# Mutating a nanobody against a BlaI/MecI/CopY family regulator

The target was a BlaI/MecI/CopY family transcriptional regulator from Lactobacillales.

Target sequence: MSAEESTKKAQDILSLYNILKEKVIPNLNSVSGIQFLDFIFSAPIFKAEQVSENLKISKRTTYTLLNKLIDKGYLSTDNAQRNKTYYCPQLLSIVQ

Starting nanobody, numbered sequentially along the chain: QVQLVESGGGLVQAGGSLRLSCAASGFTSNDYTGHWYRQAPGKEREWVAAISSDGGTTHYADSVKGRFTISRDNAKNTVYLQMNSLKPEDTAVYYCNVQKSESEEYTYSYWGQGTQVTVSA

Here is the predicted structure of the unmutated complex.
Amino acid sequence: MSAEESTKKAQDILSLYNILKEKVIPNLNSVSGIQFLDFIFSAPIFKAEQVSENLKISKRTTYTLLNKLIDKGYLSTDNAQRNKTYYCPQLLSIVQ
Amino acid sequence: QVQLVESGGGLVQAGGSLRLSCAASGFTSNDYTGHWYRQAPGKEREWVAAISSDGGTTHYADSVKGRFTISRDNAKNTVYLQMNSLKPEDTAVYYCNVQKSESEEYTYSYWGQGTQVTVSA
């Protein structure tokens, strides 16, 4: 990966972060919103357990948060019935 | 039995247009998000576009922004991808994916079989 590609990826990541901060955070419970956004960008492929542990919120609150973002198209999940993997398609499209 | 069937793929010259359809059957409602992915030979599957369940929010990969438009017709349970200004680099199998939350803990993810898009120079 060239220095030009790395710079563009970094710029695209920052741009996405700011868009999500402006459009996603107002729709979330206040304190958890920033922590969740920071978590996604540090771990763009994750499990619900990681969210609940990292943000120190209940499983119920975690699933409510994840489902809101899935319904808006910001997150996707795999076909697994249990222990699902979640990811942000826009973020992955930048870093891949 | 949920089924997704993509259609509308084919061979087209660069600069041309195609409209892909993803007909969803087996759903009792249309409260699902729609996604399009694509995979070129020898490459990893990549995300292209997403649309919220009510159609009010759309998202695009930078490589297709301004050229592709995702839409949906909830009366037909169909998600569309309008592809304009096609380039040879858009050549891939295009896959429809839908996500549906059934409860707080259960979200289902469904995939279609794919439709081939080939863009000649």
């Amino acid at each position: 990966m060239s220095a030009e590609e790395s710079t563009k990826k970094a710029q695209d990541i920052l741009s996405l972060y700011n868009i999500l901060k402006e459009k996603v955070i107002p729709n979330l419970n206040s304190v958890s919103g920033i922590q969740f956004l920071d978590f996604i960008f540090s771990a763009p492929i994750f499990k619900a357990e990681q969210v609940s542990e990292n943000l120190k919120i209940s499983k119920r609150t975690t699933y409510t948060l994840l489902n809101k973002l899935i319904d808006k198209g910001y997150l996707s999940t795999d076909n697994a019935q249990r222990n699902k993997t979640y990811y942000c398609p826009q973020l992955l499209s930048i870093v891949q | 039995q949920v089924q997704l069937v993509e259609s509308g793929g084919g061979l087209v010259q660069a600069g041309g247009s195609l409209r892909l359809s993803c007909a969803a059957s087996g759903f009792t409602s249309n409260d699902y998000t729609g996604h399009w992915y694509r995979q070129a030979p020898g490459k990893e599957r990549e995300w292209v576009a997403a649309i919220s369940s009510d159609g009010g929010t759309t998202h695009y990969a930078d490589s297709v922004k301004g050229r592709f438009t995702i839409s949906r017709d909830n009366a037909k349970n169909t998600v569309y991808l309008q592809m304009n200004s096609l380039k040879p680099e858009d050549t891939a199998v295009y896959y429809c994916n839908v996500q549906k939350s059934e409860s707080e803990e259960y979200t289902y993810s469904y995939w279609g079989q794919g439709t081939q898009v080939t863009v000649s120079a």

All structures here, and all gains, losses and neutral effects, were computed rather than measured.

## CDR2 and the base of CDR3

The first candidate, H59K in CDR2, was a predicted loss for binding. The histidine had hydrogen-bonded to the backbone of target K72 and rested against G73 and Y74. The mutant could not be placed reliably, but a flexible lysine may have been a poor substitute for that ring.

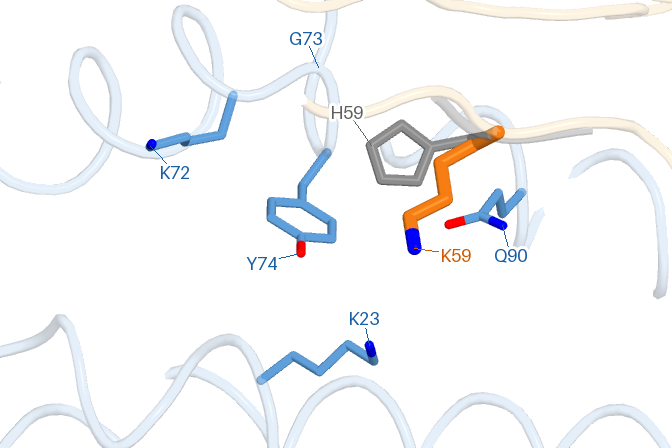
H59K laid onto the earlier pose near target K72, G73 and Y74, with the old side chain gray, the new one orange and target residues blue. In every panel, a dashed line is a polar contact in that particular model; some don't hold up in repeat predictions, and the text doesn't count them.

Predicted affinity after Q99W in CDR3 stood far below that of the working design. The glutamine had lain against target S76 and hydrogen-bonded to the T77 backbone. Tryptophan gave no trustworthy pose, perhaps because its bulk did not fit so close to the target's main chain.

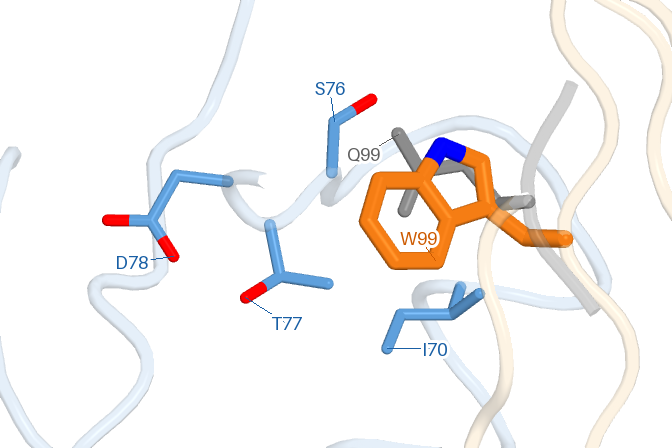
Q99W with target I70, S76, T77 and D78.

S53T in CDR2 left the nanobody a weaker binder in the prediction. The serine had only grazed target D71, and the mutant's position was uncertain, so the contacts offered no explanation.

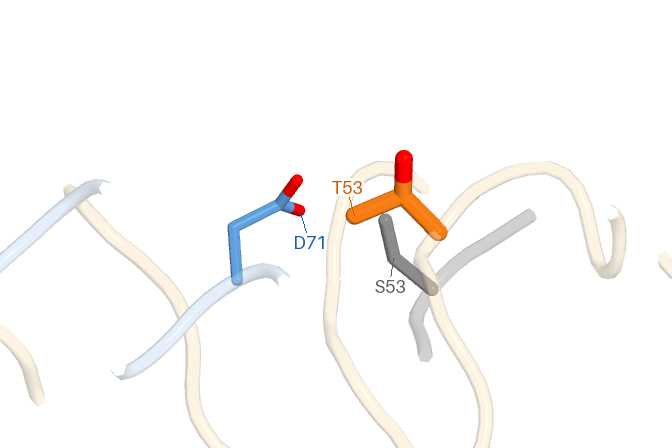
S53T beside target D71.

With T57S in CDR2, the nanobody was likely on par with the working design. Threonine had brushed target K72 and Y74, while serine brushed only K72, so the methyl group apparently contributed little. The starting sequence remained the working design.

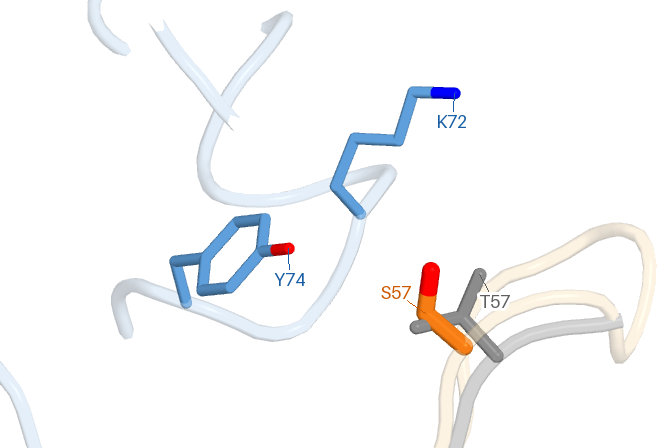
T57S with target K72 and Y74.

## CDR3 and CDR2 along the target's N67–D71 stretch

Put simply, S101V in CDR3 was predicted to make the nanobody stick much more tightly. Serine had hydrogen-bonded to target N67, whereas valine nestled against both N67 and I70. Covering this helix face with a fuller side chain was probably worth more than an exposed hydrogen bond, which competes with water. This candidate became the working design.

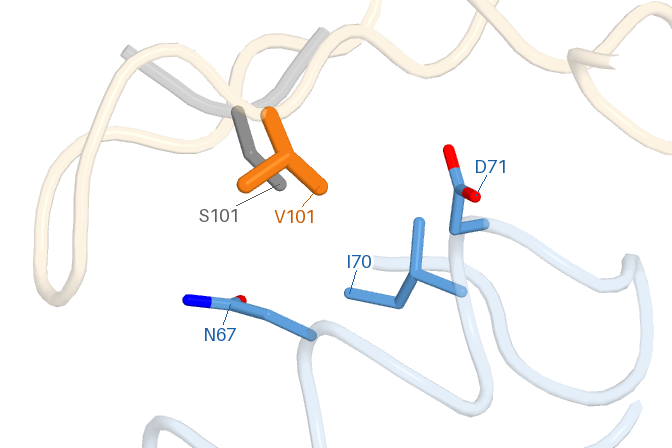
S101V with target N67, I70 and D71.

The binding outlook for T107L in CDR3 was likely negative. Leucine kept the contact with target I70 and the backbone hydrogen bond to K84, and added packing on T77 and K84, but lost threonine's hydrogen bond to N67. Elsewhere, binder Q99 replaced H35 in bonding to target S76, and binder S109 gained a bond to target N79. Those shifts suggested that the larger side chain had disturbed the fit.

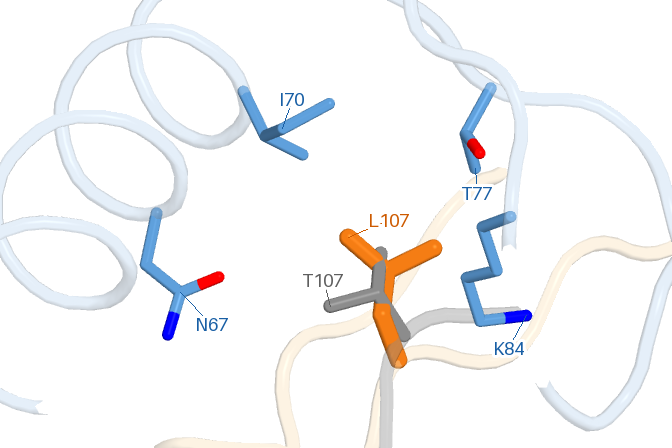
T107L among target N67, I70, T77 and K84.

S53A was a large predicted loss for binding. In the current working design, the serine's backbone hydrogen-bonded to the backbone of target D71, while alanine made only a glancing contact. Alanine has the same backbone atoms, so the hydroxyl may have helped hold the loop in place.

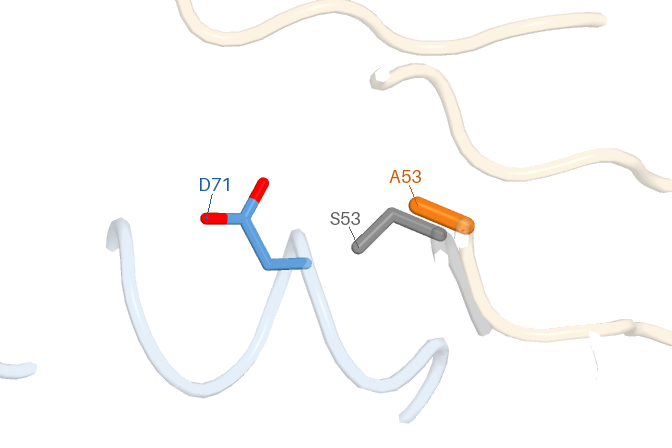
S53A next to target D71.

After D54E in CDR2 with V101A and S109D in CDR3, computed affinity stood below that of the working design. Position 54 lost its faint contact with target K72, and A101 gave up I70 and scarcely reached N67. D109 traded a hydrogen bond to the target's T77 backbone for contact with D78 and N79, bringing two acids together. Lost packing and charge repulsion were both plausible causes, but could not be separated.

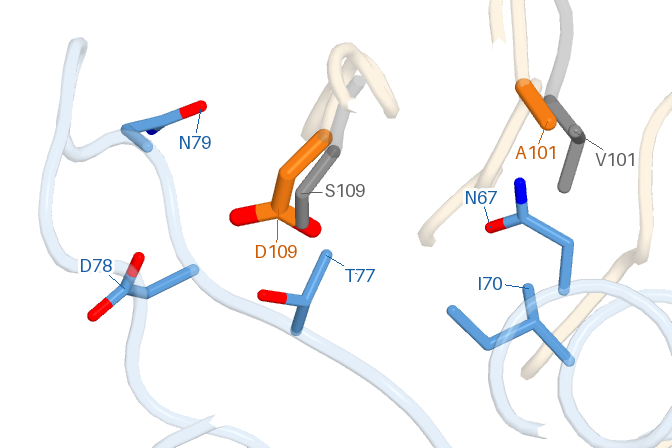
S109D and V101A with target N67, I70, T77, D78 and N79.

S53N left the nanobody an equally good binder, as modelled. Asparagine preserved the backbone pairing with target D71 and also leaned on that residue. The position seemed to want a small polar side chain without threonine's branch next to the backbone. Serine stayed.

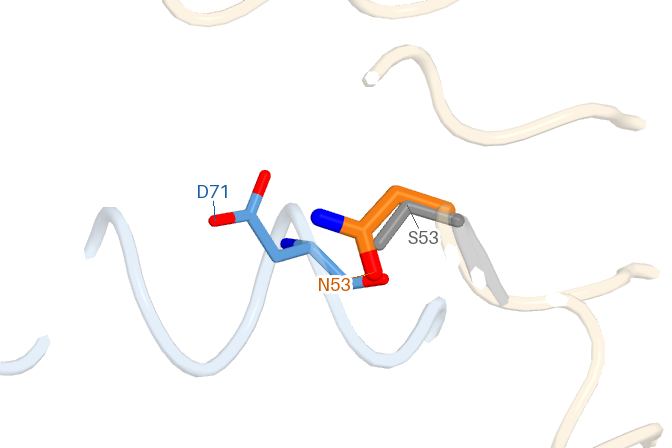
S53N alongside target D71.

T107V gave a nanobody that likely matched the working design. Valine, shaped much like threonine, touched target I70 and T77 and retained the backbone bond to K84. The hydrogen bond to N67 disappeared, as did binder E104's packing on target R60. Size therefore looked a better explanation for the leucine result than the missing hydroxyl. Threonine was kept.

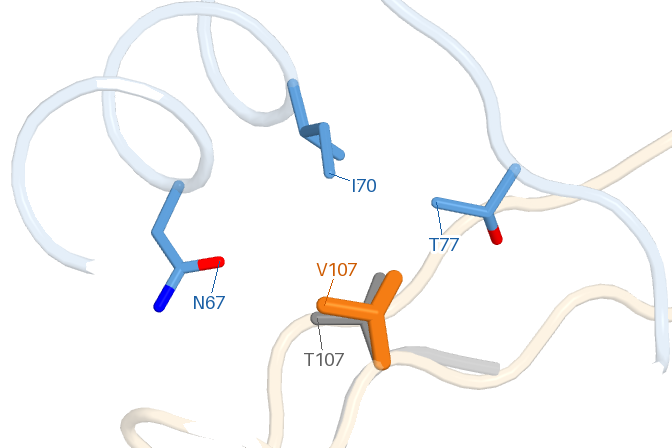
T107V with target N67, I70 and T77.

## CDR1 and the loops around it

T33S in CDR1 was expected to make the nanobody hold the target more tightly. Threonine had only skimmed target residues I70 through G73, whereas serine hydrogen-bonded to the I70 backbone and sat against D71. Removing the methyl probably let the hydroxyl approach the end of the helix. Although binder E104 lost its packing on target R60, T33S joined S101V in the working design.

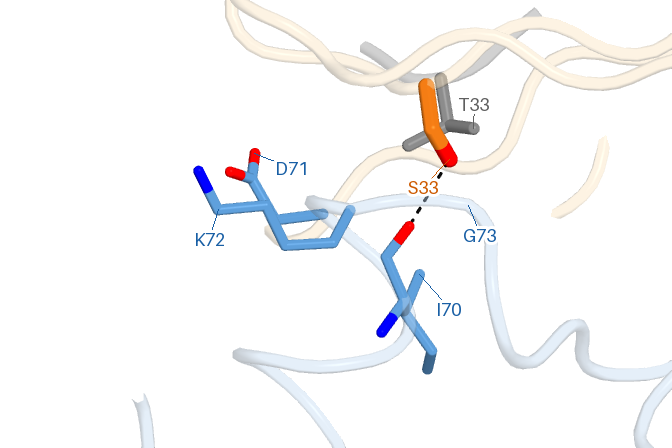
T33S with target I70, D71, K72 and G73.

For T107D, the binding outlook was likely neutral. Aspartate kept the contact with target I70 and the backbone bond to K84, while dropping the N67 hydrogen bond and the T77 contact. Compactness again seemed more important than polarity, and the working design stood.

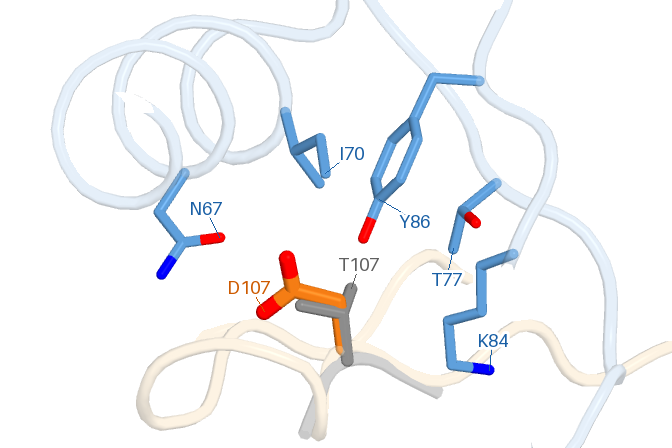
T107D among target N67, I70, T77, K84 and Y86.

Together, V101T, T107V and Y108L in CDR3 were a computed loss for binding. T101 still lay against target N67 but no longer I70, and V107 lost its hydrogen bonds to N67 and K84. L108 just reached target N79, where tyrosine had made no lasting contact, and binder S103 gained a backbone bond to target N67. T107V alone had been neutral on an earlier design, which pointed to the other mutations or to the combination.

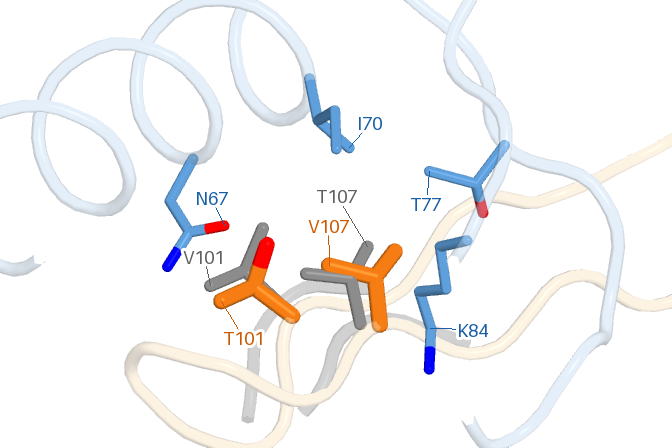
T107V and V101T with target N67, I70, T77 and K84.

Modelled affinity after S52A in CDR2 stood level with that of the working design. Both side chains rested on target K72, suggesting that the hydroxyl was dispensable. Binder E104 regained its packing on target R60, but the mutation was not kept.

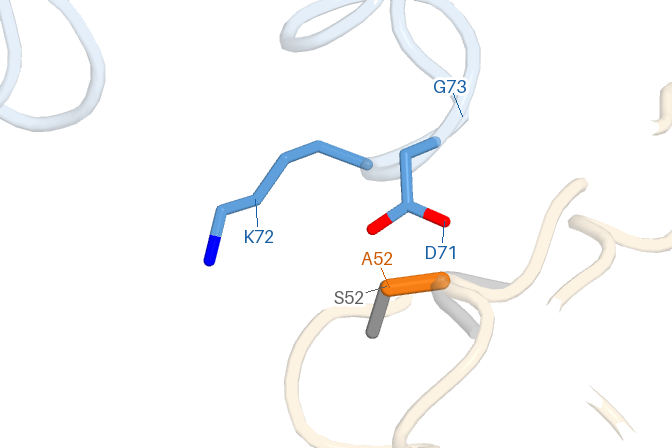
S52A with target D71, K72 and G73.

T57A left the nanobody just as good a binder in the prediction and was also set aside. Like serine, alanine lost the light touch on target Y74 and only grazed K72. Small residues here seemed too short to do much.

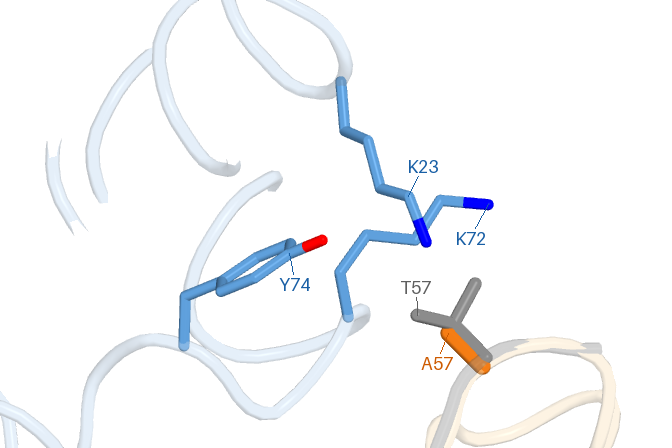
T57A with target K23, K72 and Y74.

With N97T at the base of CDR3, binding was likely comparable to that of the working design. Neither residue made a persistent target contact, and the return of binder E104's packing on target R60 brought no evident benefit. Asparagine stayed.

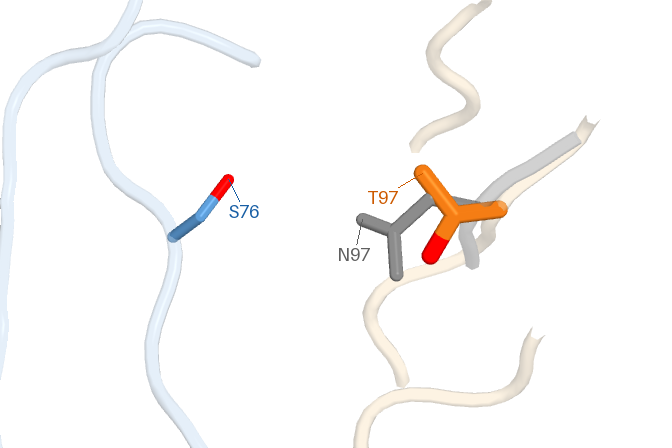
N97T near target S76.

## The CDR3 tip and the edge of CDR2

The combination of T57E, V101N and E104F was predicted to make the nanobody stick more tightly. E57 reached further than threonine, packing and forming a salt bridge with target K72 and hydrogen-bonding to Y74. N101 gave up valine's contact with target I70, but stayed against N67 and hydrogen-bonded to its backbone. F104 kept glutamate's Y63 contact and backbone bond to N67 and added packing on R60, a target surface whose ring and long side chain could suit an aromatic partner.

Binder Y106 also gained a hydrogen bond to the target's A80 backbone and contact with K84, while binder T107 lost its bond to target N67. No mutation could be credited individually, and all three entered the working design.

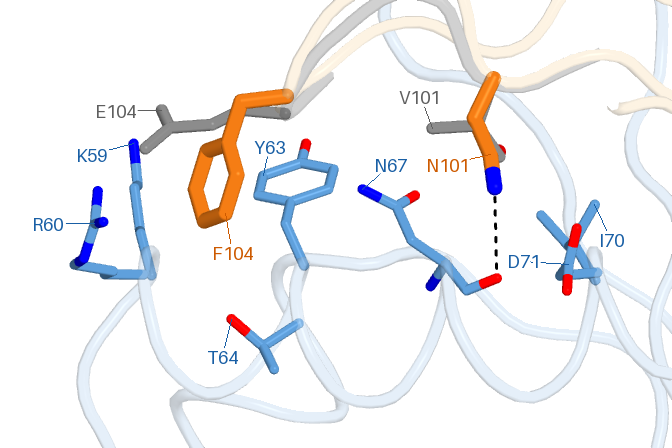
E104F and V101N with target R60, Y63, T64, N67 and I70.

The binding outlook for S53N, F104Y and Y106L together was likely neutral. N53 kept the backbone pairing with target D71 but exchanged serine's additional hydrogen bond for packing, while binder N101 gained a bond to D71. Y104 reproduced phenylalanine's contacts. L106 lost tyrosine's hold on target A80, Q81 and K84, so that hold was either modest or offset by the other changes. The candidate was not adopted.

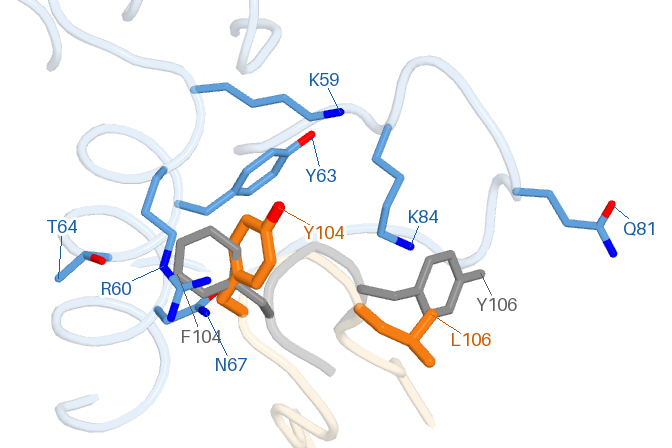
F104Y and Y106L with target R60, Y63, N67, Q81 and K84.

## What the target wants from a binder

The best design carried T33S, T57E, S101N (by way of valine) and E104F. It was predicted to bind far better than the start, with a confidently modelled interface.

Final sequence: QVQLVESGGGLVQAGGSLRLSCAASGFTSNDYSGHWYRQAPGKEREWVAAISSDGGETHYADSVKGRFTISRDNAKNTVYLQMNSLKPEDTAVYYCNVQKNESFEYTYSYWGQGTQVTVSA

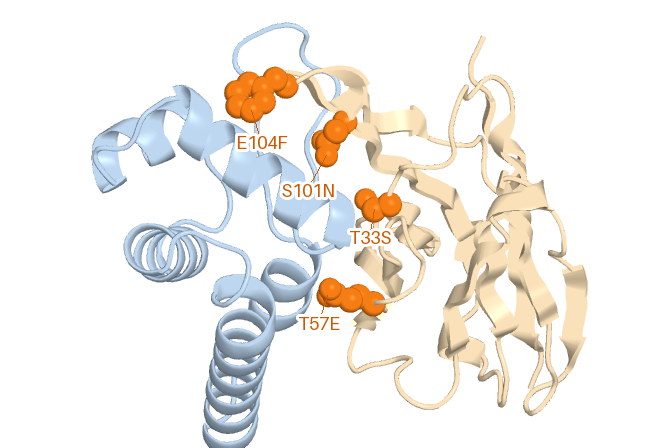
The final complex, with the target pale blue, the binder pale orange and side chains that differ from the start as orange spheres.

The predictions favored hydrogen bonds to the target's exposed backbone from I70 to K72 and at T77. On the binder, that meant serine at 33, serine or asparagine at 53, histidine at 59 and glutamine at 99. Framework W47 against target P89 and Q90, and H35 at target S76, also supported the modelled interface but were never mutated.

Along the target helix, the predictions favored a medium-sized binder residue at 101 to cover N67. Valine had the clearest evidence. Asparagine there, an aromatic at 104 against target R60 and Y63, and glutamate at 57 facing target K72 were supported only in combination. Binder position 107 accepted compact threonine, valine or aspartate, while 52 and 97 tolerated the small changes tried.

The binder mutations to avoid, on these predictions, were tryptophan at 99, lysine at 59, leucine at 107, and alanine or threonine at 53. Alanine or threonine at 101, and an acid at 109 beside target D78, were also suspect, though each was tried only alongside other mutations.